User: Which surface does this nanobody cover on its target, the Actinobacteria/chloroflexi VLRF1 release factor domain-containing protein from Actinomycetes?

Target: MAQRIVEVAPERLDGWLERFEANNPGGEPQRVVNLERFDHSPLAVLLLRRGGYAVALAAEDGLLAHKVGSRHVQSRTAAGGWSQQRFARRRGNQADALVGAVQDHFVRILDGQPAPMALLVGGDKALAAEVLADPRLVHLTTLPSRAAYDIGDPKRSVLDETLRRSRRVRVTIEE

Starting nanobody: DVQLQASGGGSVQAGGSLRLSCVASQNIFSTYNSGWYRQVPGSQRERVALIFQEATDYAGSVEGRFTISRDNAKNSIYLQMNNLKPEDSAVYYCRAGRRKEYWGQGTQVTVSS

Backbone model:
């Protein structure tokens, strides 16, 4: 039996199921065999790329706390008044500083808030893993989670859209 | 027009069990997204358990403790509630929905510590 997964916005699920039943009466030739929701609350959110980041704690009705920011990458000097080793070290230090800043922001927005029940992680997979390796944050990796690695540089609109998409119901269809 | 009649609520001590029933006036549970919601005063209704075709779906707070089932011959759905906690106290409503939706009148569940 073949299975496939379709993601459906939770507010559209009833209409989607109605159309599915009409096209597959009595579950033939296709039928729904599973509905997987991701509606945990509070939801910890970490979206991180080299161009920007978003950290948040989301409740049912909105964000309890959040921080969105960007990172300026130092321009490379083509004419060379500076040592190449010092320039390369500075670019590496900017990446380390980004990870450290995101770690501090994430810890700060979670402080004094209800414990997260799940984690949404996205952007650059390696950078996100570095952030979550912090002893103050590593407990988040044991929570139920979803990933969103196919996103642009996080800004408020990307945070809102990624959060919205993470709430989709995964519908498993069997033929 | 379809009417839903919910029953089976009551008072129980924590750790106890209750079974809710919802009877429809017509055969709708075989094709409608159906299930149970609950509401405490001052809050919105929240999903408890849904059933559609072979799929069931539970709120995280009740998973493993509550079981939804359907009997199409009796035009009924049920909610078996085990290991009840005080936070499960609410009015429980059955629902069957497409674009048009039908709601039962509600049945009160009260769980004392």
């Amino acid at each position: 039996m073949a299975q496939r997964i379709v993601e459906v916005a939770p507010e559209r699920l009833d209409g989607w199921l109605e159309r599915f039943e009409a096209n597959n009466p009595g579950g033939e030739p296709q039928r729904v065999v599973n509905l997987e929701r991701f509606d945990h609350s509070p939801l910890a959110v970490l979206l991180l790329r080299r161009g920007g980041y978003a950290v948040a704690l989301a409740a049912e009705d909105g964000l309890l706390a959040h921080k969105v920011g960007s990172r300026h990458v130092q321009s490379r000097t083509a004419a060379g008044g500076w040592s190449q080793q010092r320039f390369a070290r500075r670019r590496g230090n900017q990446a380390d500083a980004l990870v450290g800043a995101v770690q501090d922001h994430f810890v700060r927005i979670l402080d004094g808030q209800p414990a997260p029940m799940a984690l949404l992680v996205g952007g650059d997979k390696a950078l996100a893993a570095e952030v979550l390796a912090d002893p103050r944050l590593v407990h988040l990796t044991t929570l139920p989670s979803r990933a969103a690695y196919d996103i642009g540089d996080p800004k408020r609109s990307v945070l809102d859209e990624t959060l919205r998409r993470s709430r989709r119901v995964r519908v498993t269809i069997e033929e | 027009d379809v009417q839903l009649q919910a029953s089976g609520g009551g008072s129980v001590q924590a750790g106890g069990s209750l079974r809710l029933s919802c009877v429809a006036s017509q055969n709708i549970f075989s094709t409608y997204n159906s299930g149970w919601y609950r509401q405490v005063p001052g809050s919105q209704r929240e999903r408890v358990a849904l059933i559609f075709q072979e799929a069931t779906d539970y709120a995280g707070s009740v998973e493993g403790r509550f079981t939804i089932s359907r009997d199409n011959a009796k035009n009924s759905i049920y909610l078996q509630m085990n290991n009840l906690k005080p936070e499960d106290s609410a009015v429980y409503y059955c629902r069957a929905g497409r674009r048009k939706e039908y709601w039962g009148q509600g049945t009160q569940v009260t769980v004392s510590s």

Reply: It covers a target helix bearing D14, L17 and E21, a strand from R31 to L35, and a loop holding R37 and D39. Numbering is sequential along each chain, not an antibody scheme. All structures and binding effects here are model predictions, so experiments might show something different.

User: Imagine a candidate differing only by Q53->H in CDR2. The binder's Q53 hydrogen-bonds to target E21 and the V32 backbone. How would affinity compare?

Reply: Predicted affinity is higher, and this becomes the parent sequence. H53 keeps both hydrogen bonds and also rests against target F20, G27, R31 and V32. Its ring probably adds packing surface without sacrificing polar partners.

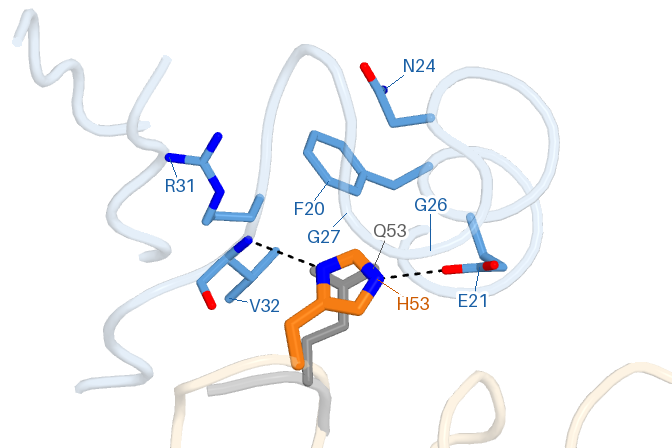
Q53->H near target F20, E21 and V32, with the old side chain gray, the new one orange and target residues blue. Dashes in these pictures mark polar contacts in a single prediction; the discussion ignores those that don't recur across predictions.

User: Binder T31 in CDR1 touches target E21, and F52 in CDR2 lies against L17, E21 and V32. Is a candidate with T31->V and F52->M stronger or weaker?

Reply: Far weaker in the prediction, with no reliable placement on the target. Flexible methionine may replace the flat ring poorly, though either substitution could be responsible.

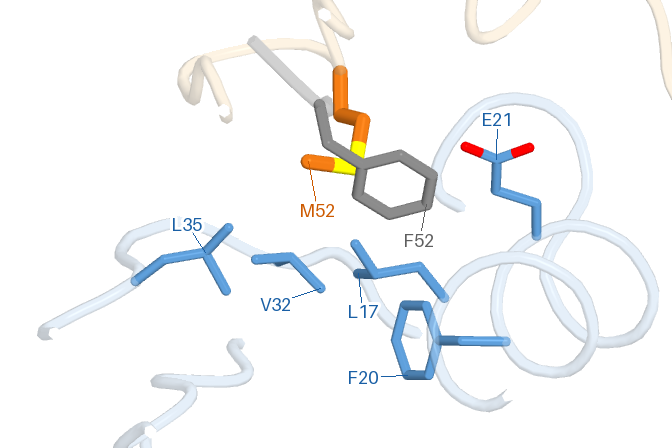
F52->M beside target L17, F20 and V32.

User: Binder D57 and R95 form salt bridges with target R37 and D14, respectively. Should D57->S with R95->A be avoided?

Reply: Yes, predicted binding drops sharply, and no dependable complex emerges. Neither new side chain is charged, so losing both bridges is a likely cause.

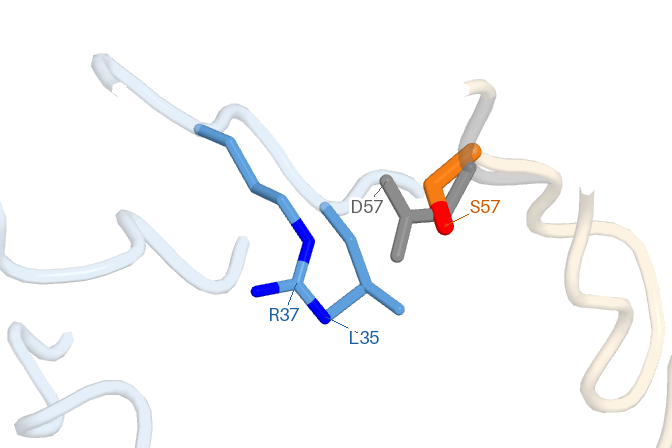
D57->S overlaid on the parent's pose, near target L35 and R37.

User: True or false: T31->P with F52->I costs some binding, given that both old residues touch target E21 and F52 also meets L17 and V32.

Reply: True, binding is predicted to fall. P31 only grazes the target, while I52 contacts its L17, V32 and L35. Binder N33 and R95 lose their bonds to target D14, although binder E54 gains a bridge to R31. Isoleucine's shape or proline's rigidity may shift the fit.

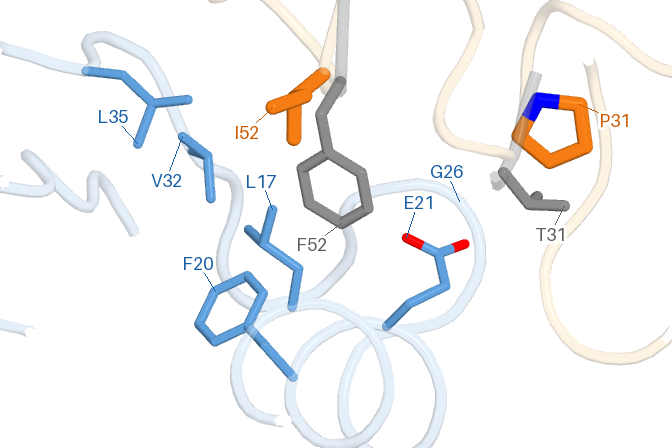
F52->I and T31->P with target L17, E21, V32 and L35.

User: Binder H53 hydrogen-bonds to target E21 and V32, while D57 touches L35 and pairs with R37. Is H53->K with D57->S harmful or helpful?

Reply: Very harmful, the prediction suggests, and the binding geometry is uncertain. Lysine lacks the ring and serine the negative charge, and either loss could matter.

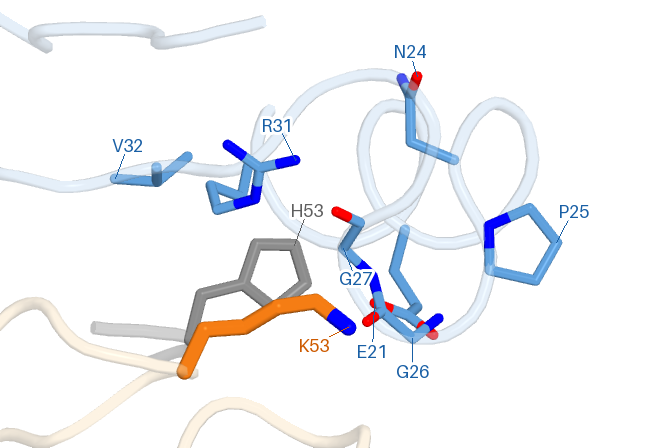
H53->K overlaid on the parent's pose, near target E21, R31 and V32.

User: Imagine F52->E with H53->M, replacing the binder rings that cover target L17, F20, E21 and V32. How would affinity compare?

Reply: Expected affinity is much lower, with no trustworthy contacts to inspect. Burying a carboxylate among hydrophobic residues and beside target E21 is probably costly, and methionine cannot reproduce histidine's hydrogen bonding.

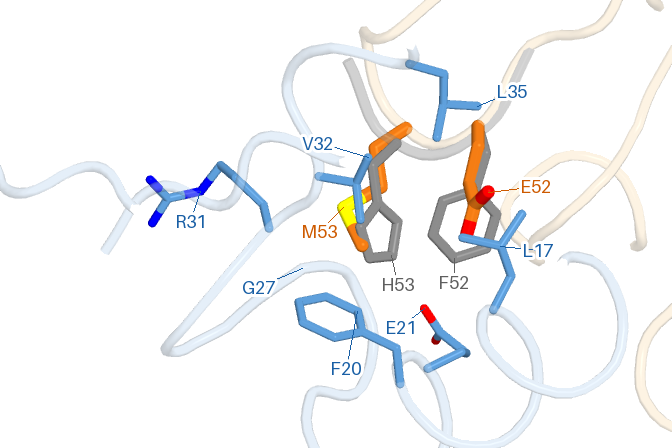
F52->E and H53->M overlaid on the parent's pose, near target L17, F20 and E21.

User: Binder F52 sits on target L17, E21 and V32, and A55 lies along the strand from V32 to L35. Do F52->Y and A55->P make a stronger or weaker binder?

Reply: A much weaker one, as modelled, without a settled orientation. Proline may distort the backbone beside the target strand, or tyrosine's hydroxyl may lack room.

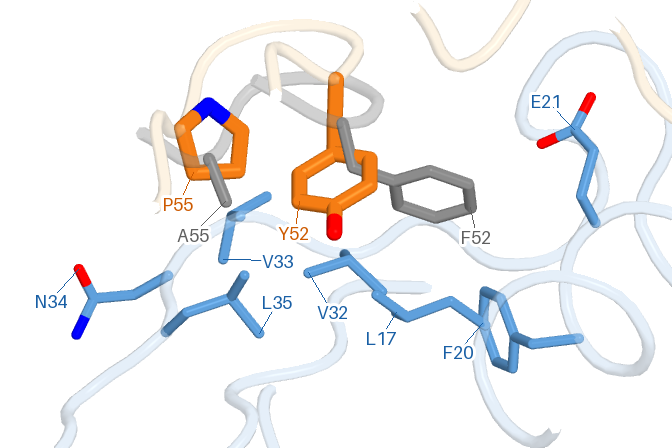
F52->Y and A55->P with target L17, V32, N34 and L35.

User: Should D57->E be avoided, given that the aspartate touches target L35 and bridges to R37?

Reply: Not necessarily; it is predicted to be neutral, and the parent sequence stays. E57 keeps both contacts, suggesting that either acid can reach. Elsewhere, gains and losses may cancel: binder L50 picks up target L17, for example, while binder R47 loses its bridge to D39.

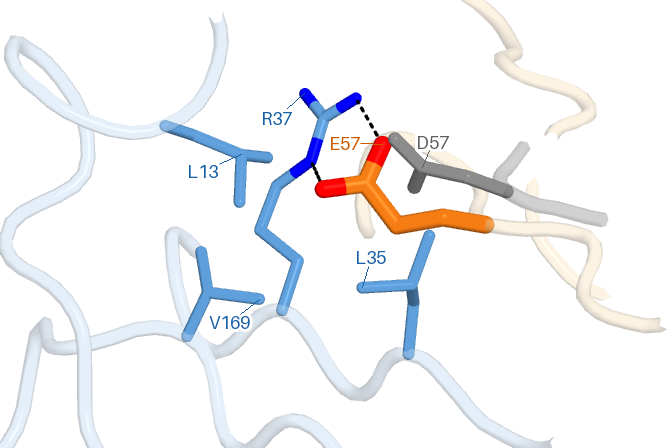
D57->E beside target L35 and R37.

User: Binder A55 lines the target strand, and T56 just brushes its L35. True or false: A55->K with T56->S costs binding.

Reply: True, the predicted loss is large, and the candidate cannot be placed with confidence. Lysine may be too bulky against the strand, but serine could equally be responsible.

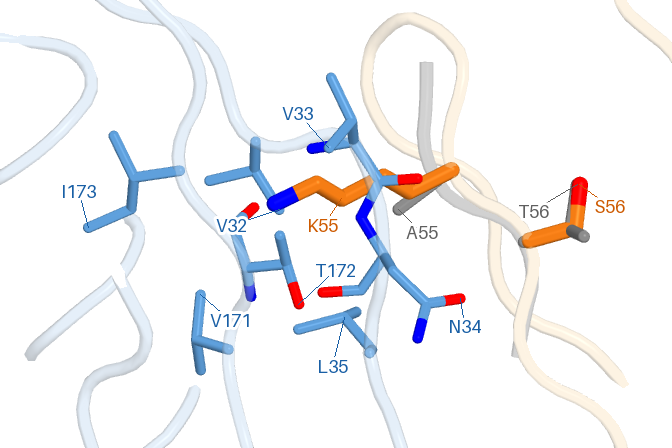
A55->K and T56->S overlaid on the parent's pose, along target V32 to L35.

User: Binder N33 hydrogen-bonds to target D14 and touches L17, while H53 contacts F20, E21 and the strand. Is N33->A with H53->Q harmful or helpful?

Reply: Strongly harmful by prediction, leaving no convincing arrangement. Restoring glutamine presumably surrenders the earlier gain, and alanine may be too small to cover target L17.

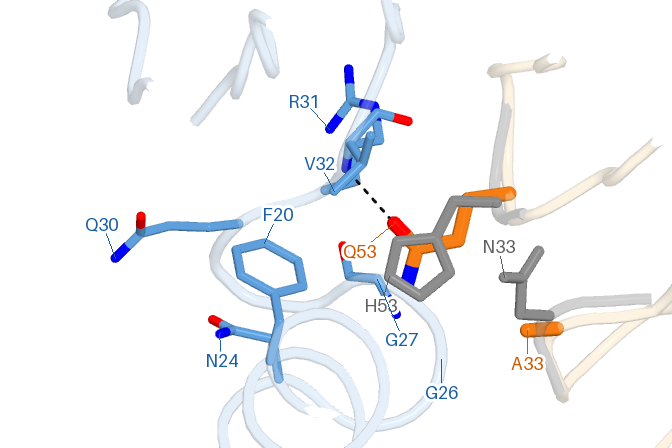
H53->Q and N33->A, with target F20, R31 and V32.

User: Imagine D57->E together with Y58->E. Binder D57 meets target L35 and R37, while Y58 has no consistent partner. How would affinity compare?

Reply: Computed affinity is higher, and both substitutions enter the parent sequence. E57 keeps the aspartate's contacts, and E58 only skims target R37. Binder R47 trades its bridge with target D39 for one with D14 and gains a backbone hydrogen bond to R37. Since D57->E alone is neutral, E58 seems to make the difference, perhaps jointly with E57, by adding negative charge near that target arginine.

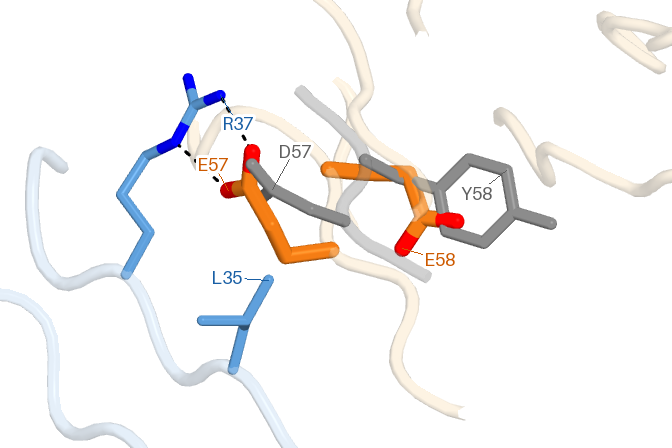
D57->E and Y58->E near target L35 and R37.

User: Binder N33 contacts target D14 and L17, and R98 in CDR3 lightly touches E18 and E21. Is a candidate with N33->V and R98->K stronger or weaker?

Reply: Stronger, according to the prediction, so both carry forward. Binder V33 nestles against target L17 and E18, while K98 remains peripheral. In the framework, Y37 now hydrogen-bonds to target D14, and R47 leaves D14 for P10 and L13. Binder H53 and E54 lose some contact with target V32. Valine plausibly suits the helix's nonpolar surface, though its effect is not isolated.

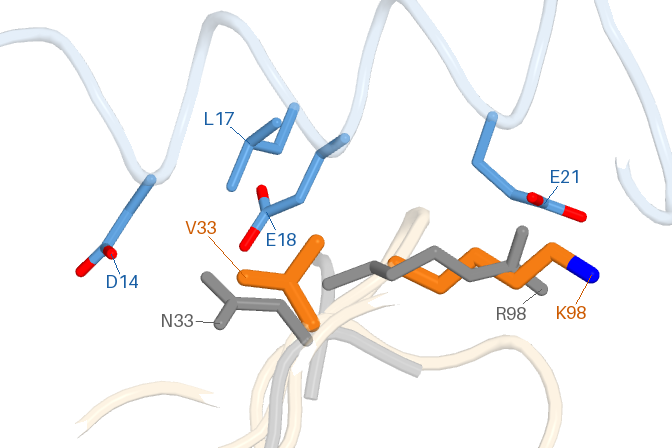
N33->V and R98->K with target D14, L17, E18 and E21.

User: Binder T31 now only grazes target E21, as G97 does E18. Should T31->A with G97->N be avoided?

Reply: Yes, modelled binding drops steeply. N97 does gain a hydrogen bond to target E18, but binder R47 loses its hold on P10, L13 and R37. Glycine may permit a loop shape that asparagine strains, or the threonine may matter more than its contacts suggest.

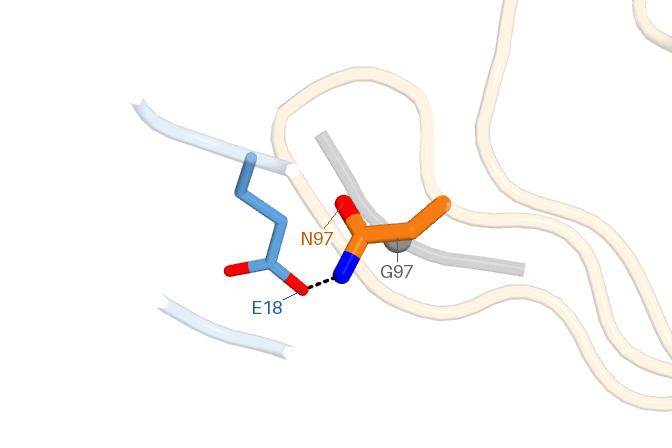
G97->N beside target E18.

User: True or false: T31->R with T56->Y costs binding, where the old residues make only glancing contact with target E21 and L35, respectively.

Reply: True, much of the predicted binding is lost, and no clear docking remains. Either large side chain might crowd the interface or disturb its own loop.

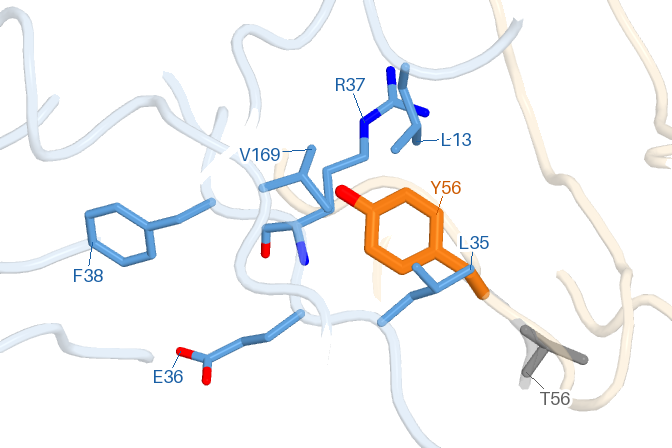
T56->Y overlaid on the parent's pose, near target L35, E36 and R37.

User: Is T56->S alone harmful or helpful? The threonine scarcely reaches target L35.

Reply: Very harmful, going by the prediction. S56 still brushes L35, so the local contacts do not explain it. Binder R47 again lets go of target P10, L13 and R37 in favor of D14. Threonine's branched side chain may help hold CDR2 in shape.

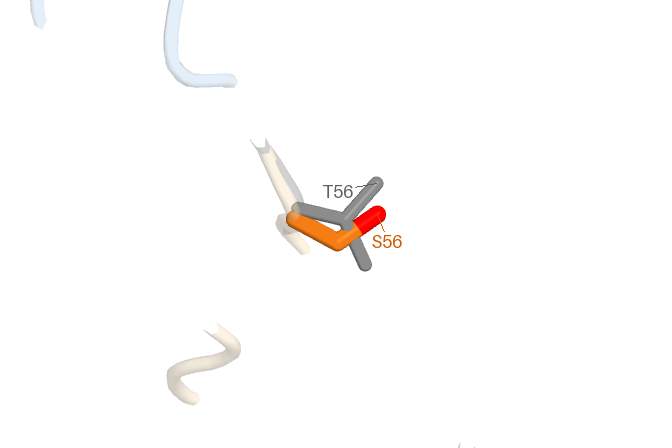
T56->S, with no target residue close enough to be drawn.

User: Which design comes out best, and what does this target want from a binder?

Reply: The best carries N33->V, Q53->H, D57->E, Y58->E and R98->K, and is predicted to bind far better than the start, with a confidently modelled interface.

Final nanobody: DVQLQASGGGSVQAGGSLRLSCVASQNIFSTYVSGWYRQVPGSQRERVALIFHEATEEAGSVEGRFTISRDNAKNSIYLQMNNLKPEDSAVYYCRAGKRKEYWGQGTQVTVSS

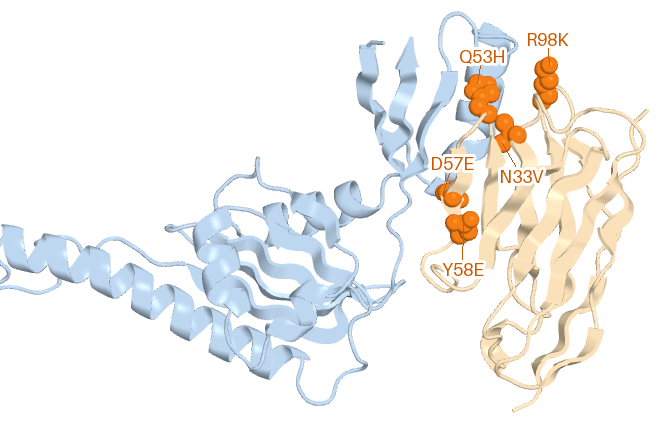
The final complex, with the target pale blue, the binder pale orange and side chains that differ from the start as orange spheres.

The predictions favor a hydrophobic center, with binder F52 over target L17, F20 and V32, flanked by binder V33 and L50. Position 53 suits histidine, which both packs and hydrogen-bonds, and small A55 fits against the strand.

Around that center, they favor complementary polar groups: acids at binder 57 and 58 near target R37, binder E54 at target R31, and binder R95 at target D14 and E18. Framework Y37 and R47 add contacts with the helix.

They argue against replacing binder T56, even with serine. Candidates that alter T31, F52, A55 or G97, or remove the charge at 57 or 95, also fare poorly, although that evidence comes only from paired substitutions.